# Design review of a minibinder against TusB

The target is the sulfurtransferase complex subunit TusB from Halomonadaceae.

Target sequence: MLHILNKPPHSDAAVQMLNALSNGDSVVLIEDGVQAALYPEWQGWATSAASIFMLAEDAISRGIHSIAITHGLPLIEMDGFVALTEQHEQIISWY

Starting binder sequence: QFEEFSPKDFRRLLRMMRRLKDLDPKEKEKLIDEILKQLEIAIAFFNYEIARYEYKNAKSRKEYLSYKSRKFIFERFYAYLQEIKKKLKQ

Predicted starting complex, target first:
Amino acid sequence: MLHILNKPPHSDAAVQMLNALSNGDSVVLIEDGVQAALYPEWQGWATSAASIFMLAEDAISRGIHSIAITHGLPLIEMDGFVALTEQHEQIISWY
Amino acid sequence: QFEEFSPKDFRRLLRMMRRLKDLDPKEKEKLIDEILKQLEIAIAFFNYEIARYEYKNAKSRKEYLSYKSRKFIFERFYAYLQEIKKKLKQ
């Protein structure tokens, strides 16, 4: 399943998403969701159930791209984001 | 006007997106216009599927949520490409 989160890590949306993760899932953080890069303690970073990505476009526009690079956080480009929507039959947006 | 957005159409979209990086500004703008047209078709198809599930079948809630999520993503990508196009004209 592909999960898309556009809210900060402390939000109800982020908490609900983490509770719904299963092994083999993917997560893309978009818009305010890229703020997770500012919170290394976020429980999402500790999960082994899912691959978590940040949309590079939003990391750039929100001024956190260099922080994401420095911390080795996974970035995905827009074409990779669209490709994930083809690879998963089930998609949930948390917003 | 309503058209289907098939797996073939999706593969075409991805090929056009991959080509975009290698083009000069004039060719890039023309290809963006083609991609925007495909995104409009896809979004119209997702709107149709969303409305169909809302009126006919609450039983497919996962599919309904998936189409809403795909619409959200494609609308976001549409806006992104419009910004690139705007910058190319400046």

Every structure and every effect on binding described here is computed, not measured.

(1) Under K68I, the binder's predicted affinity does not move appreciably. Position 68, on binder helix 3, keeps no lasting contact with the target as either lysine or isoleucine, which probably explains why removing the charge matters so little. The starting design remains the running best.

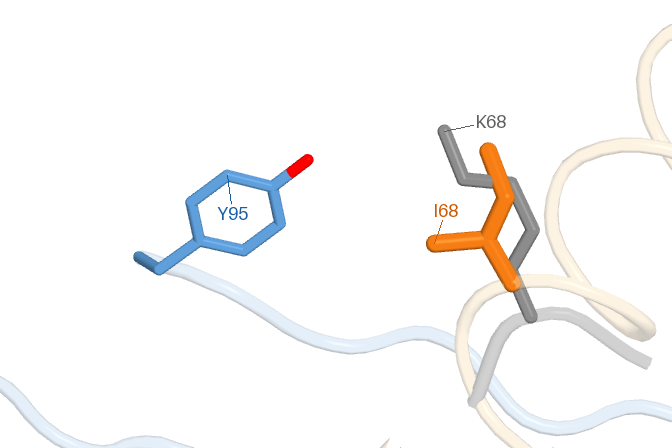
K68I near target Y95, with the old side chain in gray, the new one in orange and the target in blue. In every panel, a dashed line is a polar contact in that particular model; the text counts only contacts that most of the models share.

(2) In simulations of the complex, the S66D variant binds about as favorably as the running best. On binder helix 3, serine hydrogen-bonds to the backbone of target E89, whereas aspartate bonds to that of target I91. Nearby, target I92 loses binder L65 and gains binder S69. The exchanges appear to cancel, and S66 stays.

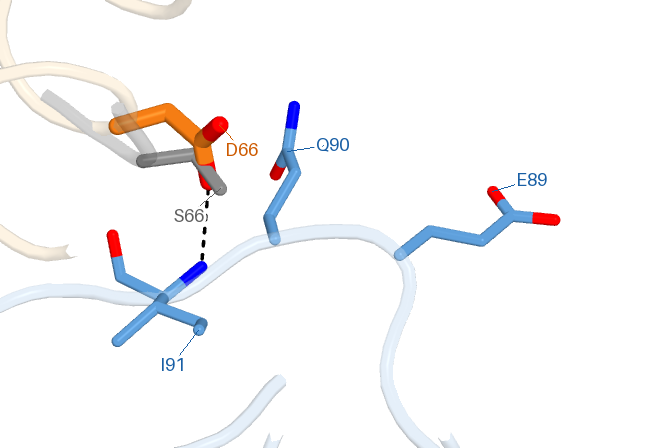
S66D with target E89, Q90 and I91.

(3) The R70Y variant's affinity is estimated to be close to that of the running best. The arginine, on helix 3, hydrogen-bonds to the target backbone at T85 and H88 and rests against target I91. Tyrosine keeps only the I91 contact, but binder R11 gains a bond to the backbone of target E86, which may compensate. The substitution is not kept.

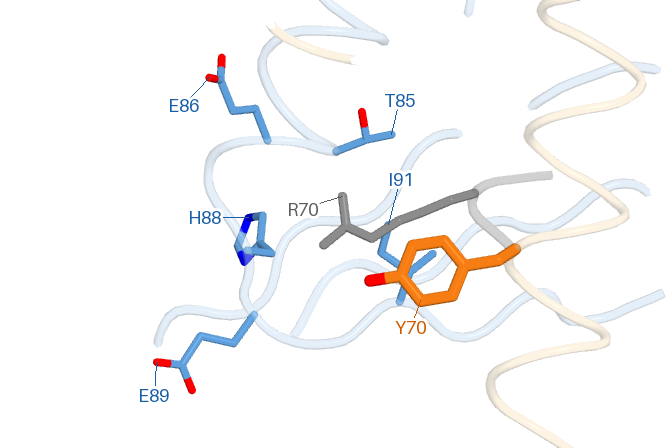
R70Y with target T85, H88 and I91.

(4) Under R76G, predicted affinity moves downward. Binder R76, on helix 3, forms a salt bridge with target D58, while the glycine variant cannot be placed reliably on the target. Losing the charge pair is a likely cause, though glycine may also loosen the helix. R76 stays.

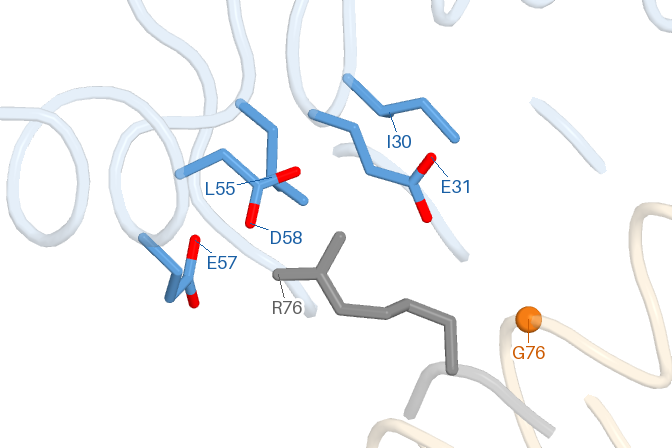
R76G with target E31, E57 and D58.

(5) In simulations, the variant with R70A and F77M binds far less favorably than the running best. Alanine cannot reproduce the arginine's hydrogen bonds, and methionine replaces a helix 3 ring that lies against target M78 and V82. No dependable model of the new complex emerges, so the loss cannot be divided between the substitutions. Both are dropped.

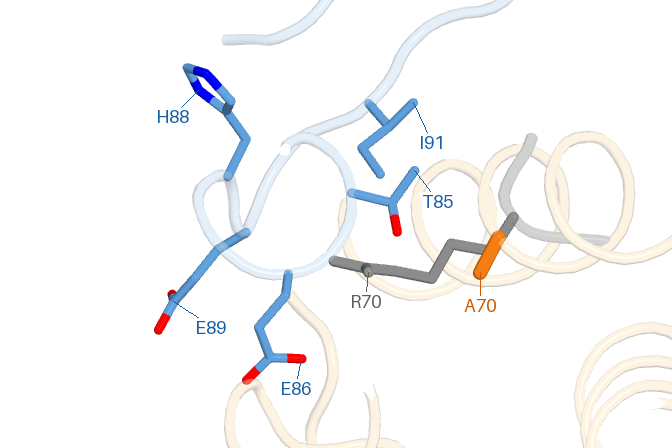
R70A laid onto the earlier design's pose, with target T85, H88 and I91.

(6) With L14F and F74L, affinity is estimated to be lower than that of the running best. Binder L14, on helix 1, touches target V82 and A83, and binder F74, on helix 3, also meets V82. Reshaping both side chains may spoil the fit around that valine, but the variant's placement is too uncertain to tell. Neither is kept.

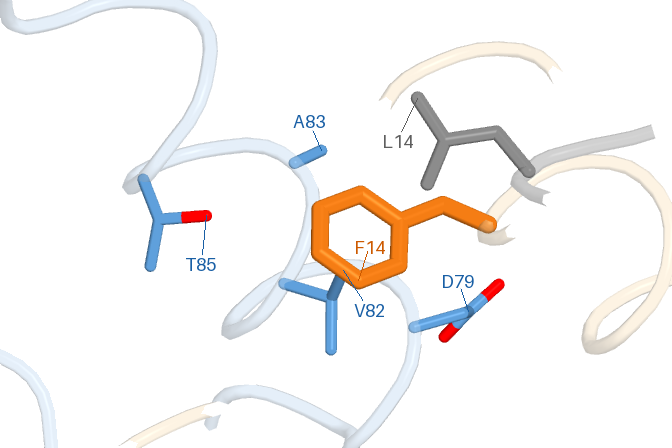
L14F laid onto the earlier design's pose, with target V82 and A83.

(7) Under R76I, computed affinity falls. Isoleucine cannot form the salt bridge to target D58, and no clear binding mode is found. Since a bulky hydrophobic residue and glycine both lose ground here, the missing positive charge is the simplest shared explanation. The running best is unchanged.

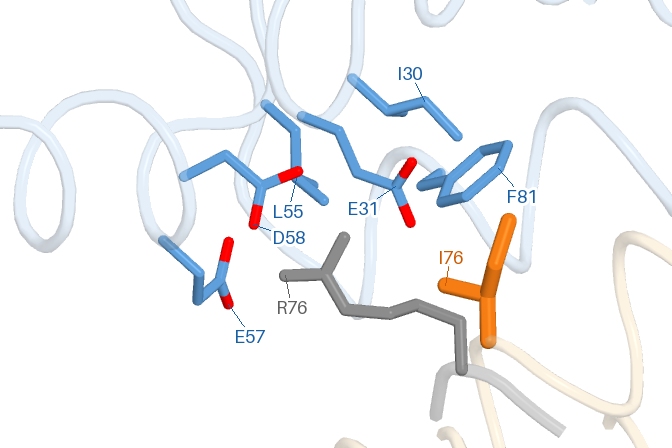
R76I with target E31, D58 and F81.

(8) The variant with L65G and R76N is modelled to bind far less favorably than the running best. It removes the helix 3 leucine that touches target I92 and the charge that pairs with target D58, and its own contacts cannot be trusted. The result fits a need for charge at 76, although glycine at 65 may add its own cost. Both are discarded.

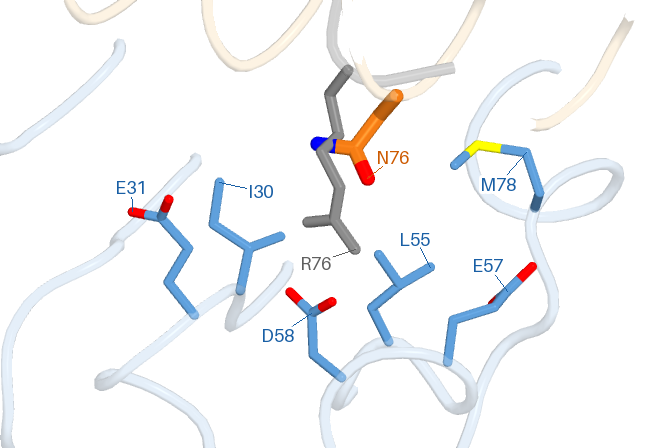
R76N with target E31, D58 and M78.

(9) The R70M variant's estimated affinity is close to that of the running best. Methionine gives up the arginine's bonds to the target backbone and its contact with target I91, while binder L14 picks up target T85 and E86. Those hydrogen bonds therefore seem dispensable, but with no gain, R70M is not adopted.

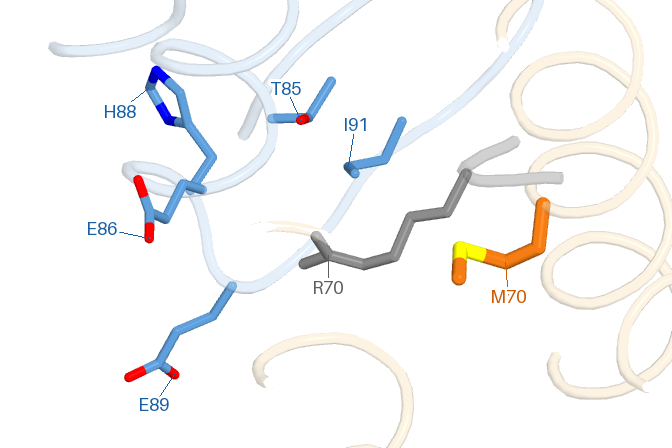
R70M with target T85, H88 and I91.

(10) Under R76K, predicted affinity moves upward. Where arginine pairs with target D58 alone, lysine bridges both E31 and D58, plausibly because its compact charged tip fits between the two carboxylates. Binder F77 also gains target F81, although binder L65 leaves target I92. This variant becomes the running best.

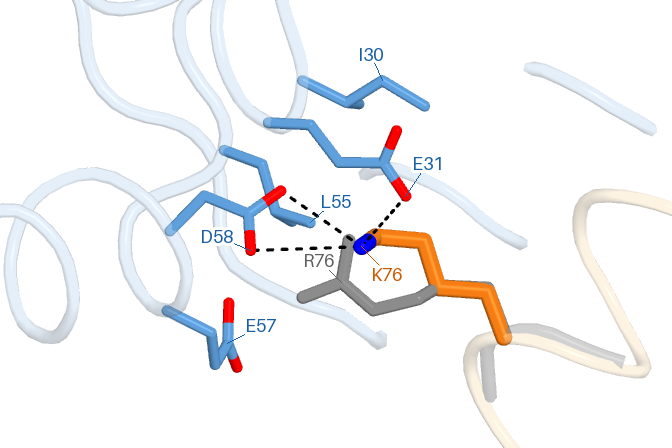
R76K with target E31 and D58.

(11) In simulations, the variant with L14F and F74I binds far less favorably than the running best. Before the change, binder L14 lies against target D79, V82 and A83, and binder F74 only grazes target T85. Afterward the binder has no well-defined position. Both variants containing L14F lose ground, suggesting that the ring crowds this surface, but each also alters position 74. The pair is dropped.

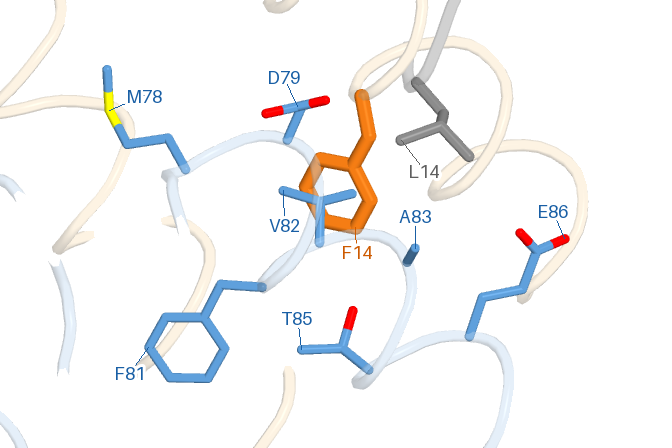
L14F laid onto the earlier design's pose, with target D79, V82 and A83.

(12) With R70K and Y80W, affinity is estimated to be higher than that of the running best. Binder K70 retains none of the arginine's contacts. On helix 3, Y80 touches target E57 and M78, whereas W80 covers target M78 and V82, a nonpolar patch that should suit an indole. The binder also shifts, bringing its F10 onto target T85 and I91. Neither substitution can be credited alone, and both are carried forward.

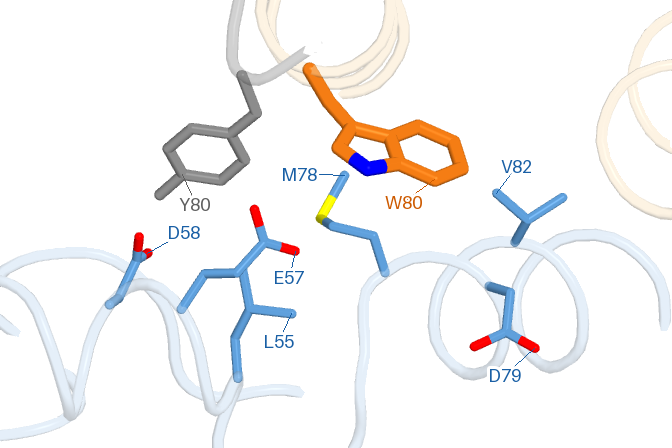
Y80W with target E57, M78 and V82.

(13) Under K68R, computed affinity rises. Lysine only brushes target Y95, but arginine hydrogen-bonds to it and lies against it, as suits a flat guanidinium group beside a tyrosine. Binder F72 also gains target I4 and Y95. The preceding shift may have made this position more useful than it was when isoleucine was tried. K68R joins the running best.

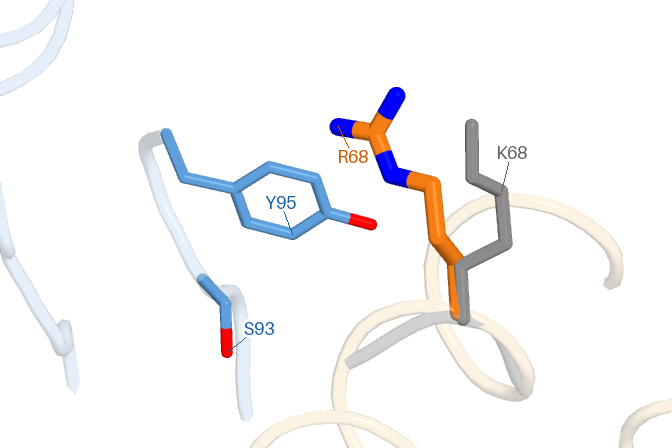
K68R with target S93 and Y95.

(14) The I41D variant is modelled to bind about as favorably as the running best. Position 41 sits on binder helix 2, and neither side chain engages the target, so the new charge has no partner there. I41 stays.

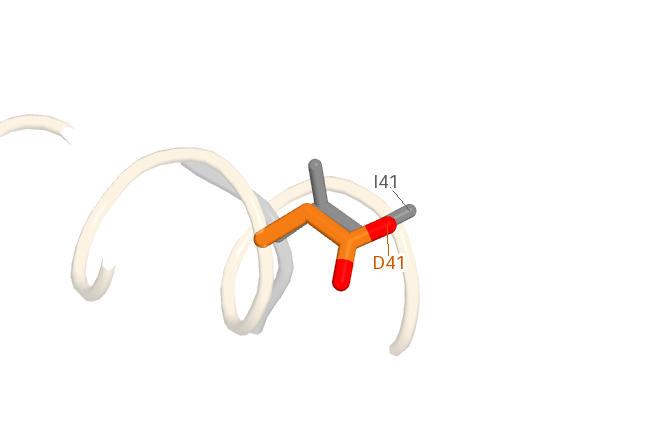
I41D, with no target residue close enough to draw.

(15) The F10Q variant's affinity is estimated to be lower than that of the running best. The phenylalanine, on helix 1, covers target T85 and I91, while glutamine finds no lasting partner. Binder R18 also loses a salt bridge to target D79. A polar amide is probably a poor replacement for the ring on this largely nonpolar patch, and F10 stays.

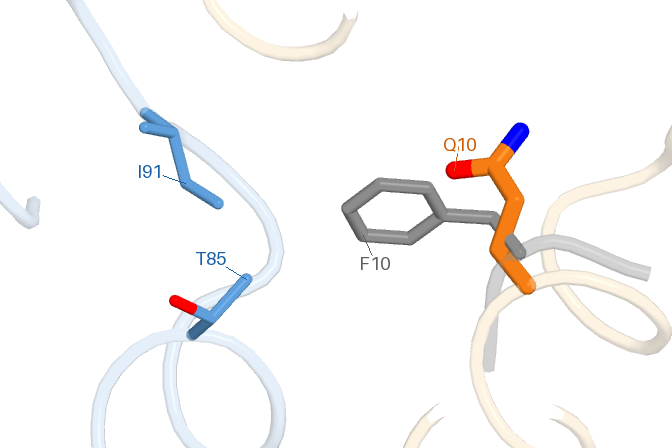
F10Q with target T85 and I91.

(16) Under R11K and R68Y, predicted affinity moves downward. On helix 1, K11 adds a salt bridge to target E89 and a bond to the backbone of target E86, where R11 has no stable contact. Binder Y68 still touches target Y95 but loses the hydrogen bond, and binder F72 leaves target I4 and N6. The losses seem to outweigh the gains, though the two substitutions are not tested separately. Neither is kept.

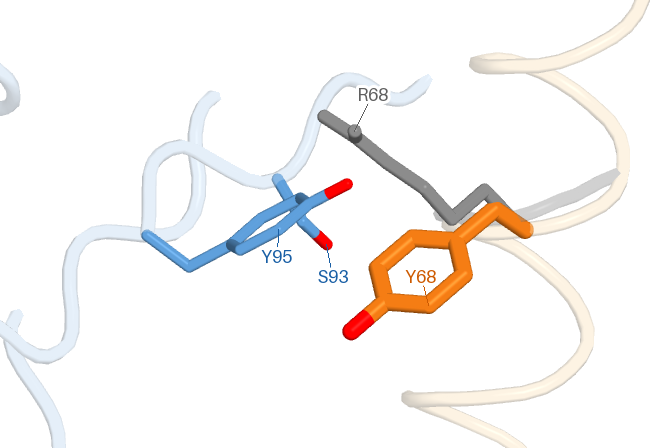
R68Y with target S93 and Y95.

(17) In simulations, the M17K variant binds far less favorably than the running best. The helix 1 methionine rests on target V82, whereas lysine lies against target E86 in a displaced complex. Binder L14 and R18 also lose V82, and new contacts from the binder's N-terminus do not make up the difference. A charge seems poorly tolerated beside this valine, and M17 stays.

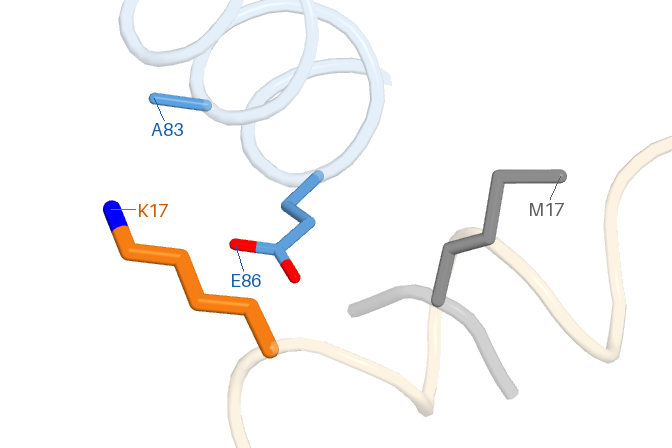
M17K with target A83 and E86, the old binder laid onto the new pose.

(18) With K30E and I73V, estimated affinity is higher than that of the running best. Binder position 30, on helix 2, has no persistent target contact in either form. On helix 3, I73 touches target I4, T85 and I91, while V73 touches target I4 and F81, and binder F77 gains T85. The smaller side chain may seat the helix better, but an electrostatic contribution from K30E cannot be excluded. Both are carried forward.

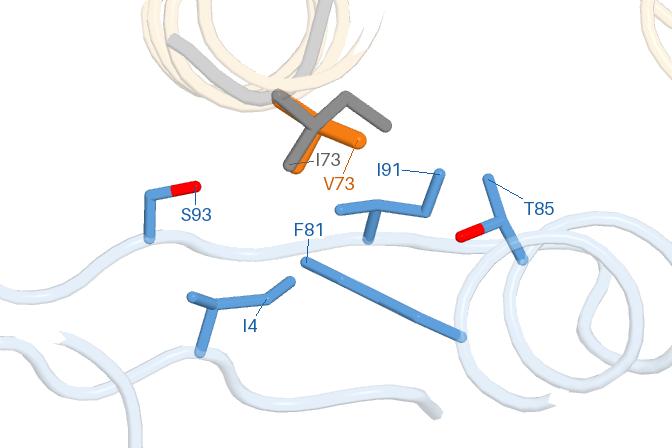
I73V with target I4, F81, T85 and I91.

(19) Under M17I and I43L, computed affinity falls. Binder residue 17 touches target V82 before and after, and binder residue 43, on helix 2, stays out of the interface. The contacts do not explain the loss, and neither substitution is kept.

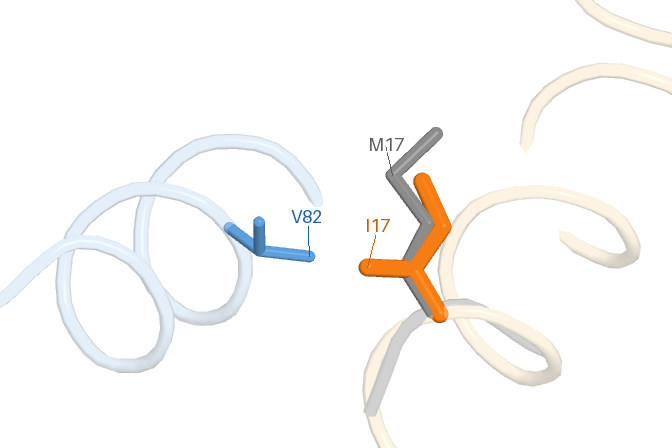
M17I with target V82.

The best design overall is variant 18, which carries K30E, K68R, R70K, I73V, R76K and Y80W. It is predicted to bind far more favorably than the starting design, and its interface is modelled with confidence.

Final binder sequence: QFEEFSPKDFRRLLRMMRRLKDLDPKEKEELIDEILKQLEIAIAFFNYEIARYEYKNAKSRKEYLSYRSKKFVFEKFYAWLQEIKKKLKQ

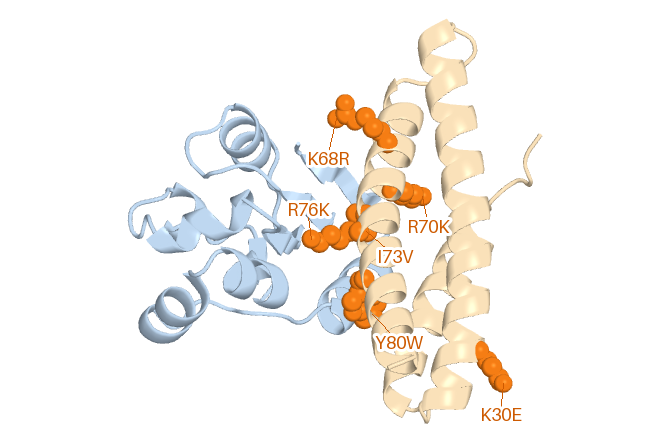
The final complex, with the target in pale blue, the binder in pale orange and the side chains that differ from the start as orange spheres.

The predictions favor a binder that covers the target's nonpolar surface with two helices. On helix 1, F10 meets target T85 and I91, while L14 and M17 gather at target V82. On helix 3, F77 and W80 cover target M78 and V82, the small V73 fits against target I4 and F81, and F72 spans target I4, N6, I30, S93 and Y95.

Around that core, the models favor a positive charge at binder 76, best supplied by lysine reaching target E31 and D58, and an arginine at binder 68 against target Y95. Binder S69 hydrogen-bonds to target S93 and binder R18 pairs with target E86, although neither is varied here. Binder positions 41, 66 and 70 tolerate change. The predictions argue against an uncharged residue at 76, glutamine at 10 and lysine at 17. Evidence from paired substitutions also suggests caution about enlarging binder L14 or replacing binder F74, F77 or M17, even with other hydrophobic side chains.